User: The target is a PqqD family protein of the HPr-rel-A system, from Nitrosomonadaceae: MSTHSFWQSNNFQTLLIEDWGDEYTVFQPDSGKTHYLNQMSMHILSFLNQHSASVFDISSHLGEQFEQNSDKEFQQNIQKILYHLDALGLIKKVK

The starting antibody Fv is: VH: QVQLVQSGAEVKKPGASVKVSCKGSGYTFIDHIMHWVRQAPGQRLEWIGEIQPAIDYTRYNQKFKGRVTLTVDISASTAYMELSSLRSEDTAVYYCARTSKPTFVLDIWGQGTLVTVSS VL: DVVMTQSPLSLPVTPGEPASISCRSSQSVRFLSLSDKLNWYLQKPGQSPQLLIYGASKRASGVPDRFSGSGSGTDFTLKISRVEAEDVGVYYCMQTLEFPLTFGQGTKVEIK

Predicted complex (target, then binder):
């Protein structure tokens, strides 16, 4: 039985995203709000558009992309980012 | 040995439906996304859609919206693609392909299933 | 939809010669600032596609080092440094950044 939630992006195709190098601005038409995301947060958001995924899946994928160990500490950091993106309405829990 | 084995060739008339199976072995079926791709004679590969078995989530190419249904039977480690309202232009070889981890690429493909639609 | 355009569509080669295949996307397939969502497949005669290159430049497991990929954004190249008889078939590029996932037309490599 899975102990991890699966996450998915919210209406990713409607977002207006600007790349500023080390930061991104993300405009949500539905809410009228603009958010500032760092590279890791933006990678998580975009990955969740391509795949509905658990913290484990996200951690293993991003560990490769950022050349980081996919250990418990990294997973906990990913989980904190997921809660933040959820609070912004950019992602949702799907299981 | 990771393997995807598909059901055999089918001959159908226009307006019929076809259901192709894809049985996975050598890996944990529920953990990997399954994609479906087709190739009409002399044409490029064309993505049909994907299904995530763990959460029964599907995404379809809009070209096939309303005509394609992707399902899984987790206990049988088998994915299914059903295409309805068949037309002659649906004549193609249909492939299943899984994603790898942690790279999330289509690394293992089934042998293909020829579906011929003729009147 | 992201349109993937390959050139040439037909590439006759002599064994031992280099080969080069171009793939161009109608929009960038670069995932943020880290990777390009561009894969290369070989479909040998009578077979299903097999993965050669992912992330524009990374060789899949078991793929000989005579195969290399390069490029970024919208322009990508697959090179075979010395073509062998077993390399004949149709080569496809594929983008996985945007849905629907899309493939190039294919480049048929054959011995001549």
């Amino acid at each position: 039985m899975s102990t991890h939630s699966f996450w998915q992006s919210n209406n990713f195709q409607t977002l207006l995203i600007e790349d500023w190098g080390d930061e991104y601005t993300v405009f949500q038409p539905d809410s009228g709000k603009t958010h500032y995301l760092n590279q890791m947060s933006m990678h998580i958001l975009s990955f969740l558009n391509q795949h509905s995924a658990s913290v484990f899946d996200i951690s293993s994928h991003l560990g490769e992309q950022f050349e980081q160990n996919s250990d418990k500490e990294f997973q906990q950091n990913i989980q904190k980012i997921l809660y933040h993106l959820d609070a912004l309405g950019l992602i949702k829990k799907v299981k | 040995q990771v393997q995807l084995v598909q059901s055999g060739a089918e001959v159908k008339k226009p307006g019929a439906s076809v259901k192709v199976s894809c049985k996975g072995s050598g890996y944990t079926f529920i953990d990997h996304i399954m994609h479906w791709v087709r190739q009409a004679p002399g044409q490029r590969l064309e993505w049909i859609g994907e299904i995530q078995p763990a959460i029964d989530y599907t995404r379809y190419n809009q070209k096939f919206k309303g005509r394609v249904t992707l399902t899984v039977d987790i206990s049988a480690s088998t994915a299914y693609m059903e295409l309805s309202s068949l037309r002659s232009e649906d004549t193609a070889v249909y492939y299943c392909a899984r994603t790898s981890k942690p790279t999330f690429v289509l690394d293992i493909w089934g042998q293909g299933t020829l579906v011929t639609v003729s009147s | 939809d992201v349109v993937m355009t390959q050139s040439p569509l037909s590439l006759p080669v002599t064994p031992g010669e280099p080969a080069s295949i171009s793939c161009r996307s109608s929009q960038s397939v670069r995932f943020l600032s880290l990777s390009d969502k561009l894969n290369w497949y070989l479909q040998k005669p009578g077979q299903s596609p097999q993965l050669l290159i992912y992330g524009a430049s990374k060789r899949a497991s078991g793929v000989p080092d005579r195969f290399s990929g390069s490029g970024s954004g919208t322009d990508f190249t697959l090179k075979i440094s010395r073509v062998e008889a077993e390399d004949v078939g149709v080569y496809y590029c594929m983008q996985t950044l945007e849905f629907p996932l899309t493939f190039g037309q294919g480049t048929k490599v054959e011995i001549k």

Where do they meet?

Reply: VH covers the target's loop residues His51 and Ser52, the strand residues Phe6 and Gln8, and the helix bearing Asp57 and His61. VL lies along the helix from Met42 to Gln50 and reaches Tyr24. All structures and effects on binding here are computed, not measured.

Numbering is sequential along each chain. Binder residues carry VH or VL, and unlabelled residues are the target's. Each variant is compared with the template, the best design so far.

User: What does VH F104S/VL L32W do?

Reply: VH Phe104 sits among Phe47, His51, Asp57 and His61, while VL Leu32 touches Tyr24, Met42 and His43. The pair is expected to hurt badly. No reliable pose emerges, so blaming the lost VH ring is only a guess.

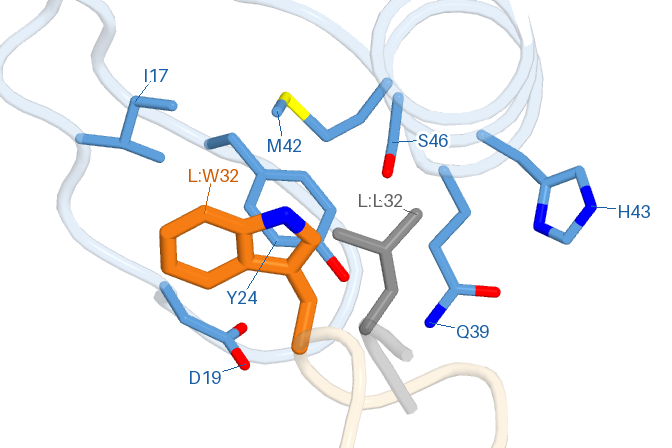
VL L32W near Tyr24, Met42 and His43, with the old side chain gray, the new one orange and target residues blue. Dashes in these pictures mark polar contacts in a single prediction; the discussion ignores those that don't recur across predictions.

User: And VH Y57Q?

Reply: VH Tyr57 rests against Gln8. The replacement is predicted to be helpful and enters the template. Glutamine hydrogen-bonds to Ser52, suggesting that a flexible amide suits this polar spot. Elsewhere, VL Leu34 reaches Gln65 and VL Lys58 forms a salt bridge with Glu64.

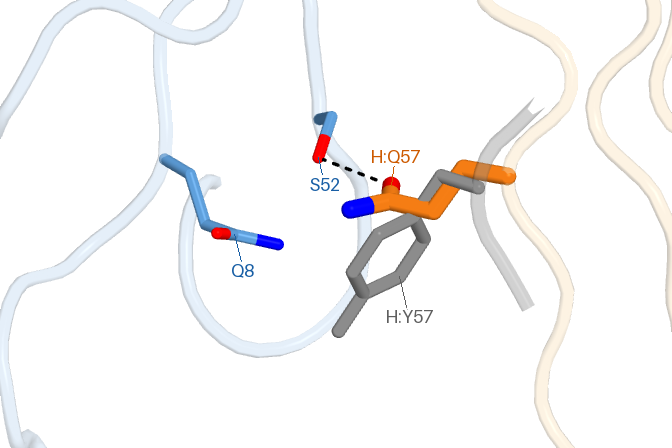
VH Y57Q beside Gln8 and Ser52.

User: What about VH R59Y?

Reply: VH Arg59 hydrogen-bonds to the backbone of Asn49 and Gln50. Tyrosine is expected to hurt. It only grazes those residues and Gln8, probably because a rigid phenol cannot reach backbone carbonyls as arginine does.

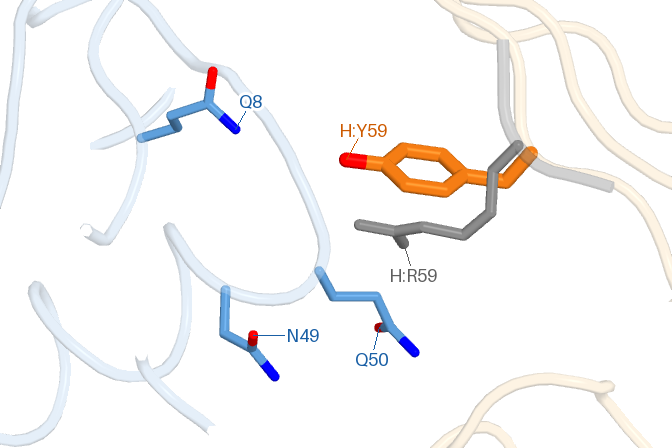
VH R59Y with Gln8, Asn49 and Gln50.

User: How does VL F31E/L34F fare?

Reply: VL Phe31 lies against His43 and Ser46, and VL Leu34 against His43, Gln65 and Phe66. This variant is expected to help and becomes the template. VL Glu31 hydrogen-bonds to Ser46, VL Phe34 covers Tyr24, Met42 and His43, and VL Ser33 gains a bond to Tyr24. The loop seems to match the polar and greasy patches better, outweighing losses such as the Glu64 salt bridge, though neither replacement can be credited alone.

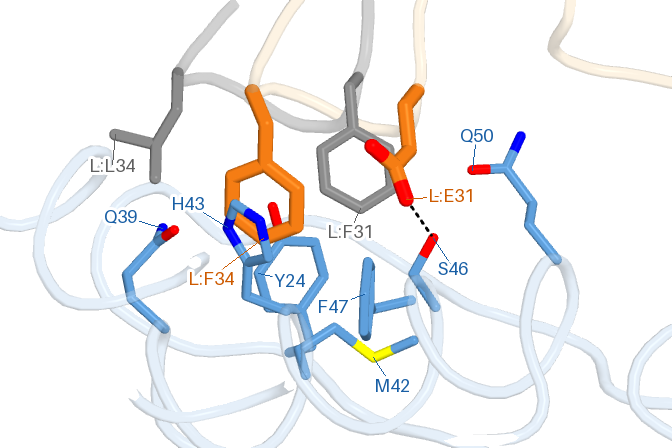
VL F31E/L34F near Tyr24, Met42, His43 and Ser46.

User: What happens with VH Q57A/VL K37G?

Reply: VH Gln57 bonds to Ser52, while VL Lys37 just brushes Gln50. Shortening both is predicted to be harmful. Neither new residue keeps a stable contact. The missing hydrogen bond may be responsible, or glycine may loosen the VL loop.

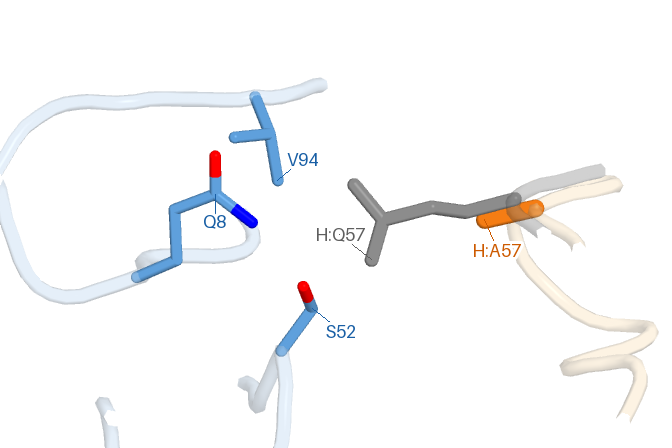
VH Q57A with Gln8, Ser52 and Val94.

User: And VH Q52N/F104V?

Reply: VH Gln52 bonds to the Ser52 backbone, and VH Phe104 lies against Phe47, His51, Asp57 and His61. The combination is expected to hurt. Asparagine only skims Phe6 and Ser52, valine makes no lasting contact, and VH Pro102 loses Ser60 and His61. Both new side chains may be too short.

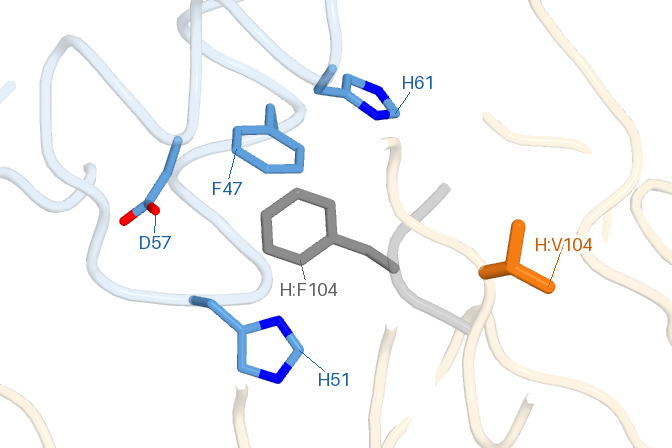
VH F104V among Phe47, His51, Asp57 and His61.

User: What about VH I55L/VL T96N?

Reply: VH Ile55 touches Phe6 and Lys95, and the VL Thr96 backbone bonds to Gln50. These replacements are predicted to be harmless but bring no gain, so the template stands. Leucine keeps those partners and adds Val94, while asparagine loses the bond. The effects may be small or may cancel.

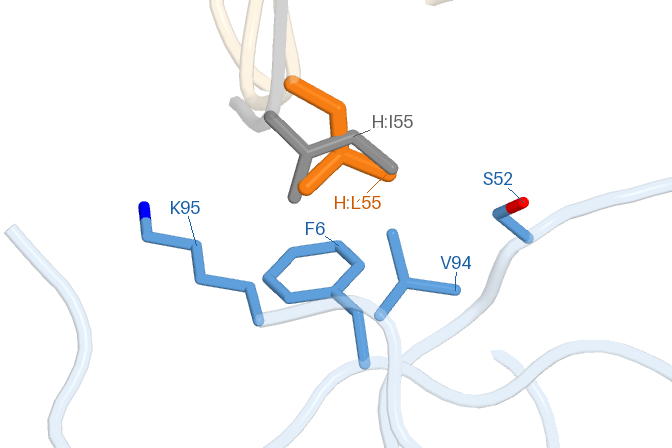
VH I55L beside Phe6, Val94 and Lys95.

User: How about VH F104Y/VL E31L?

Reply: VH Phe104 occupies its site between Phe47 and His61, and VL Glu31 bonds to Ser46. The variant is predicted to be harmless, leaving the template unchanged. Tyrosine retains Phe47, His51 and His61, suggesting that the shared ring suffices. Leucine still touches Ser46, without the hydrogen bond.

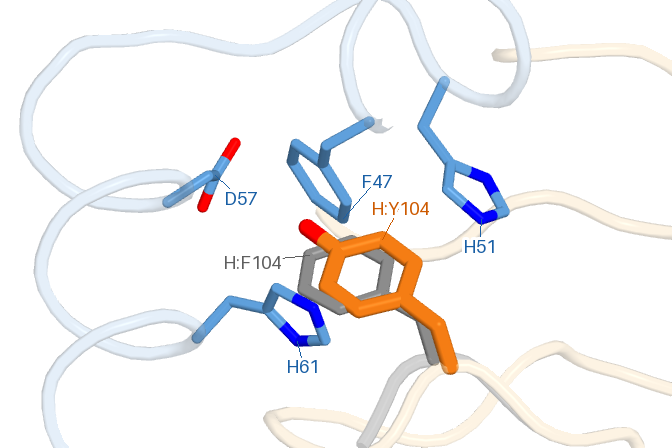
VH F104Y among Phe47, His51, Asp57 and His61.

User: What does VH P102Y/VL L97Y do?

Reply: VH Pro102 rests on Ser60 and Glu64, with a backbone bond to His61, and the VL Leu97 backbone bonds to Gln50. The tyrosines are expected to hurt. Those backbone bonds survive, but Glu64 packing goes, VH Lys101 loses its salt bridge to Asp57, and VH Phe104 leaves His61. Proline may hold CDR-H3 in shape for its neighbours.

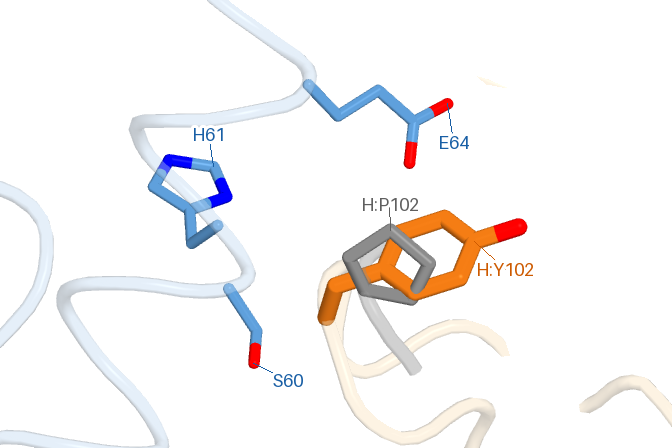
VH P102Y near Ser60, His61 and Glu64.

User: And VH L106I/VL T96D?

Reply: VH Leu106 has no stable target contact, while VL Thr96 bonds through its backbone to Gln50. Together the replacements are predicted to be helpful, and both are kept. Isoleucine stays off the target and aspartate hardly reaches Gln50, so the contacts do not explain the gain.

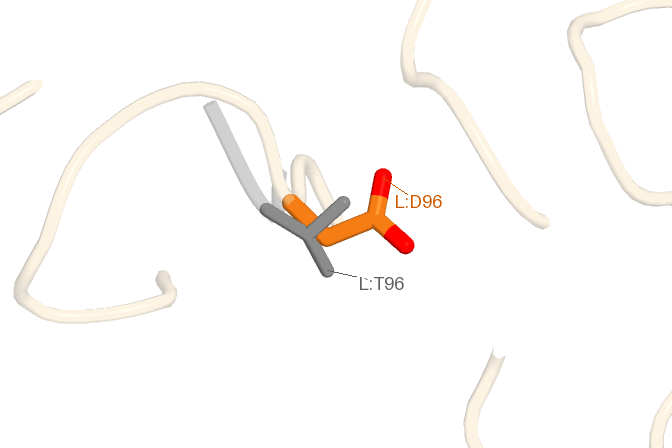
VL T96D, with no target residue close enough to draw.

User: What about VH I55H/VL K37N?

Reply: VH Ile55 leans on Phe6, and VL Lys37 grazes Gln50. This pair is predicted to be very harmful. Histidine keeps Phe6 and bonds to Ser52, but VH Gln52 and VH Gln57 lose their bonds there, perhaps displaced by it. VL Asn37 still grazes Gln50, and VL Ser33 loses a bond to Gln39, so either chain could contribute.

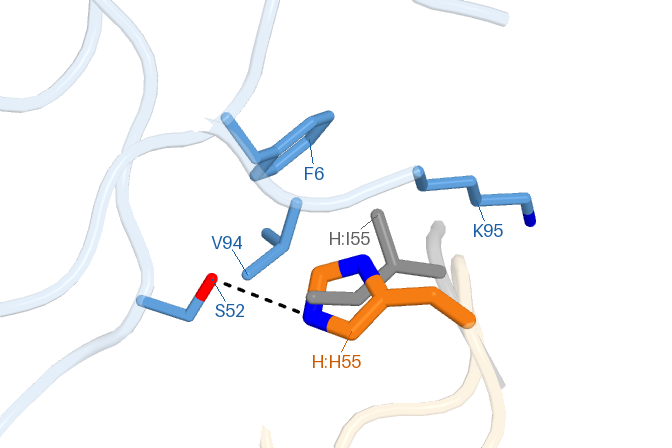
VH I55H near Phe6, Ser52 and Lys95.

User: How does VL S33V/K37S fare?

Reply: VL Ser33 hydrogen-bonds to Tyr24 and Gln39, and VL Lys37 lightly touches Gln50. Replacing both is expected to hurt greatly. Valine only brushes Asp19 and Tyr24, and VL Ser37 remains marginal at Gln50. Losing the VL Ser33 hydroxyl probably matters, though the lysine may too.

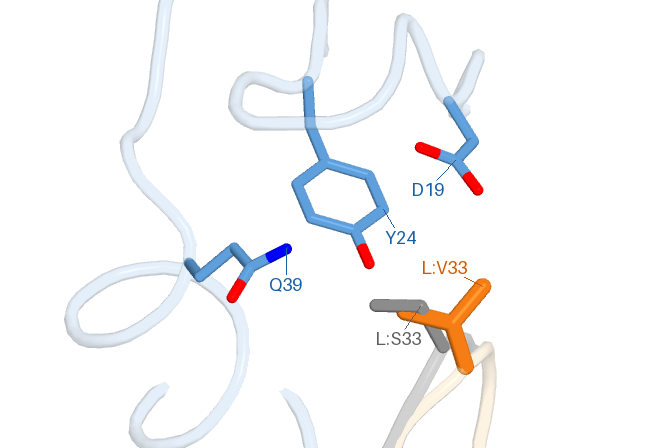
VL S33V with Asp19, Tyr24 and Gln39.

User: And VL F34S/S35G?

Reply: VL Phe34 covers Tyr24, Met42 and His43, while VL Ser35 skims Gln65. The variant is predicted to be harmful. VL Ser34 merely grazes His61 and Gln65, glycine has no steady partner, and VL Ser33 shifts toward His43 and Gln65. The loop appears to rearrange without its aromatic anchor.

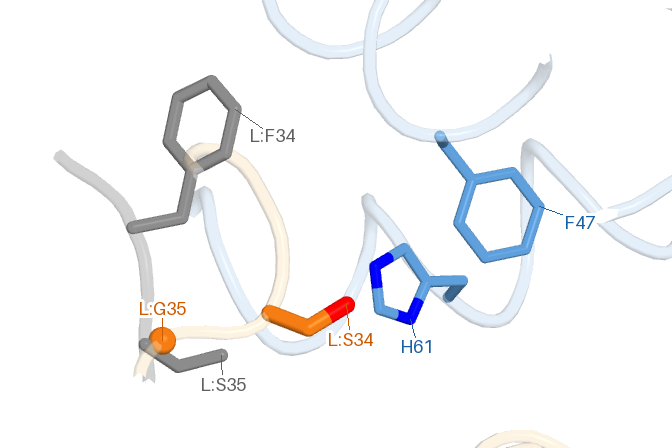
VL F34S/S35G near Phe47 and His61, with the old binder laid onto the new pose.

User: What does VL S33L do alone?

Reply: VL Ser33 bonds to Tyr24 and Gln39 in the template. Leucine is expected to hurt. It lies against Asp19 without those bonds, and VL Leu32 loses Tyr24. This suggests that the position suits a small polar side chain.

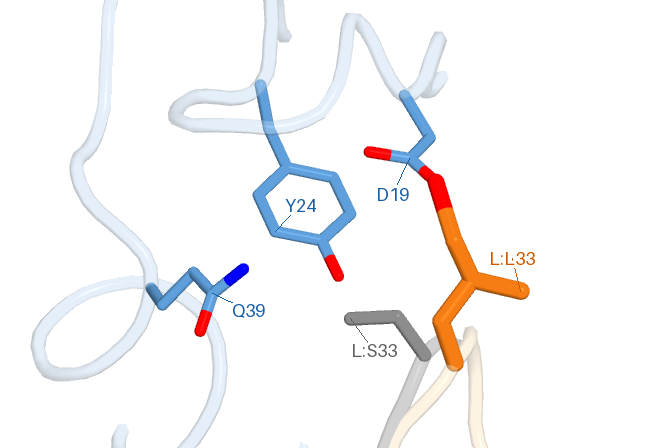
VL S33L beside Asp19, Tyr24 and Gln39.

User: What about VH R59S?

Reply: VH Arg59 now bonds to the Gln50 backbone. Serine there is predicted to be harmful. It makes no stable contact, and VH Gln52 stops packing against Ser52. As with tyrosine, the likely cost is losing a long, flexible hydrogen-bond donor.

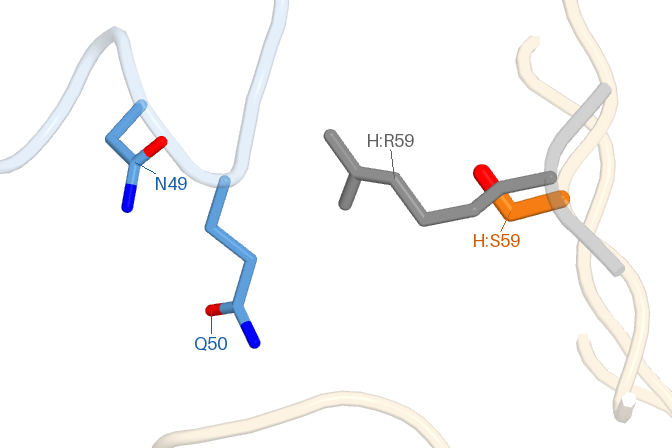
VH R59S with Asn49 and Gln50.

User: How about VH F104H/VL S35N?

Reply: VH Phe104 contacts Phe47, His51, Asp57 and His61, and VL Ser35 brushes Gln65. These replacements are expected to hurt. Histidine retains only Phe47, while asparagine stays peripheral at Gln65. VH Glu50 picks up His51, but the smaller, more polar ring probably fills the site poorly.

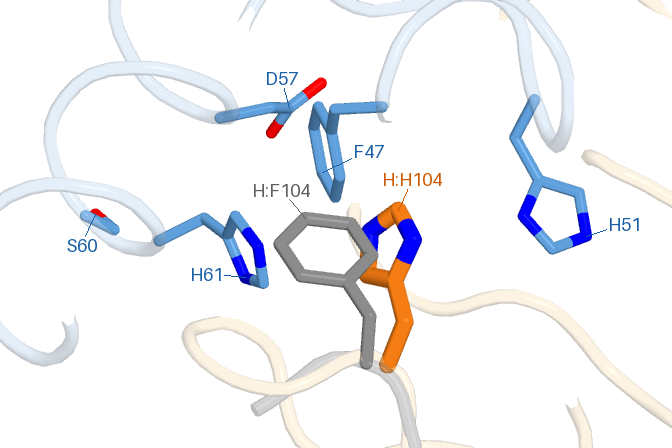
VH F104H among Phe47, His51, Asp57 and His61.

User: And VH T99L/VL L32F?

Reply: VH Thr99 has no lasting target contact, and VL Leu32 touches Tyr24 and Met42. The pair is expected to help and joins the template. VL Phe32 keeps those partners and adds Phe12, Ile17 and Ser46, although VL Ser33 loses its backbone bond to Tyr24. VH Leu99 only grazes His51. Broader hydrophobic packing is a plausible cause, but the two replacements are not separated.

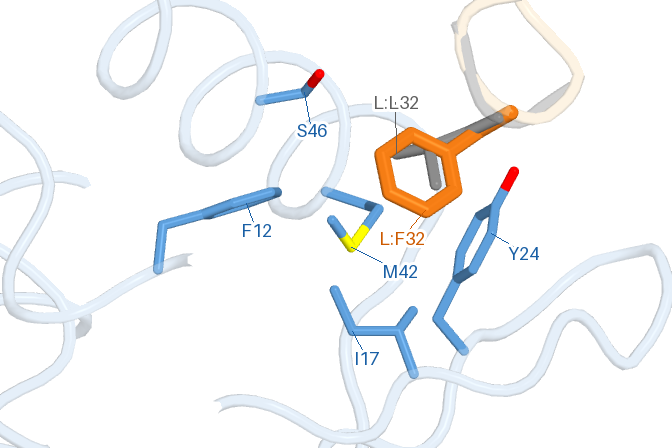
VL L32F with Phe12, Ile17, Tyr24, Met42 and Ser46.

User: Which design is best overall?

Reply: The one carrying VH Y57Q/T99L/L106I and VL F31E/L32F/L34F/T96D. It is predicted to bind far better than the start, with a confidently modelled interface.

Its sequence is: VH: QVQLVQSGAEVKKPGASVKVSCKGSGYTFIDHIMHWVRQAPGQRLEWIGEIQPAIDQTRYNQKFKGRVTLTVDISASTAYMELSSLRSEDTAVYYCARLSKPTFVIDIWGQGTLVTVSS VL: DVVMTQSPLSLPVTPGEPASISCRSSQSVREFSFSDKLNWYLQKPGQSPQLLIYGASKRASGVPDRFSGSGSGTDFTLKISRVEAEDVGVYYCMQDLEFPLTFGQGTKVEIK

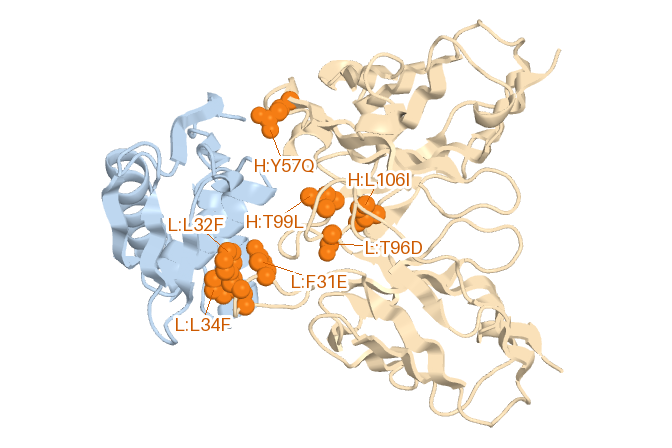
The whole final complex, with the target pale blue, the binder pale orange and side chains that differ from the start as orange spheres.

User: What does this target want from a binder?

Reply: The predictions favor aromatic anchors flanked by well-placed hydrogen bonds. In CDR-H3, that means phenylalanine or tyrosine at VH 104 against Phe47, His51 and His61, supported by VH Pro102 and the salt bridge from VH Lys101 to Asp57. In CDR-L1, it means phenylalanines at VL 32 and VL 34 around Tyr24 and Met42, with VL Ser33 between them. VL Glu31 bonds to Ser46 and Gln50, though leucine appears tolerated.

In CDR-H2, they favor glutamines at VH 52 and VH 57 for Ser52, an aliphatic residue at VH 55 for Phe6, and VH Arg59 for the Gln50 backbone.

The clearest things to avoid are tyrosine or serine at VH 59 and leucine at VL 33, each predicted to be harmful alone. Paired variants argue, less directly, against shrinking the aromatic anchors, placing histidine at VH 55, or replacing VH Pro102 or VL Lys37.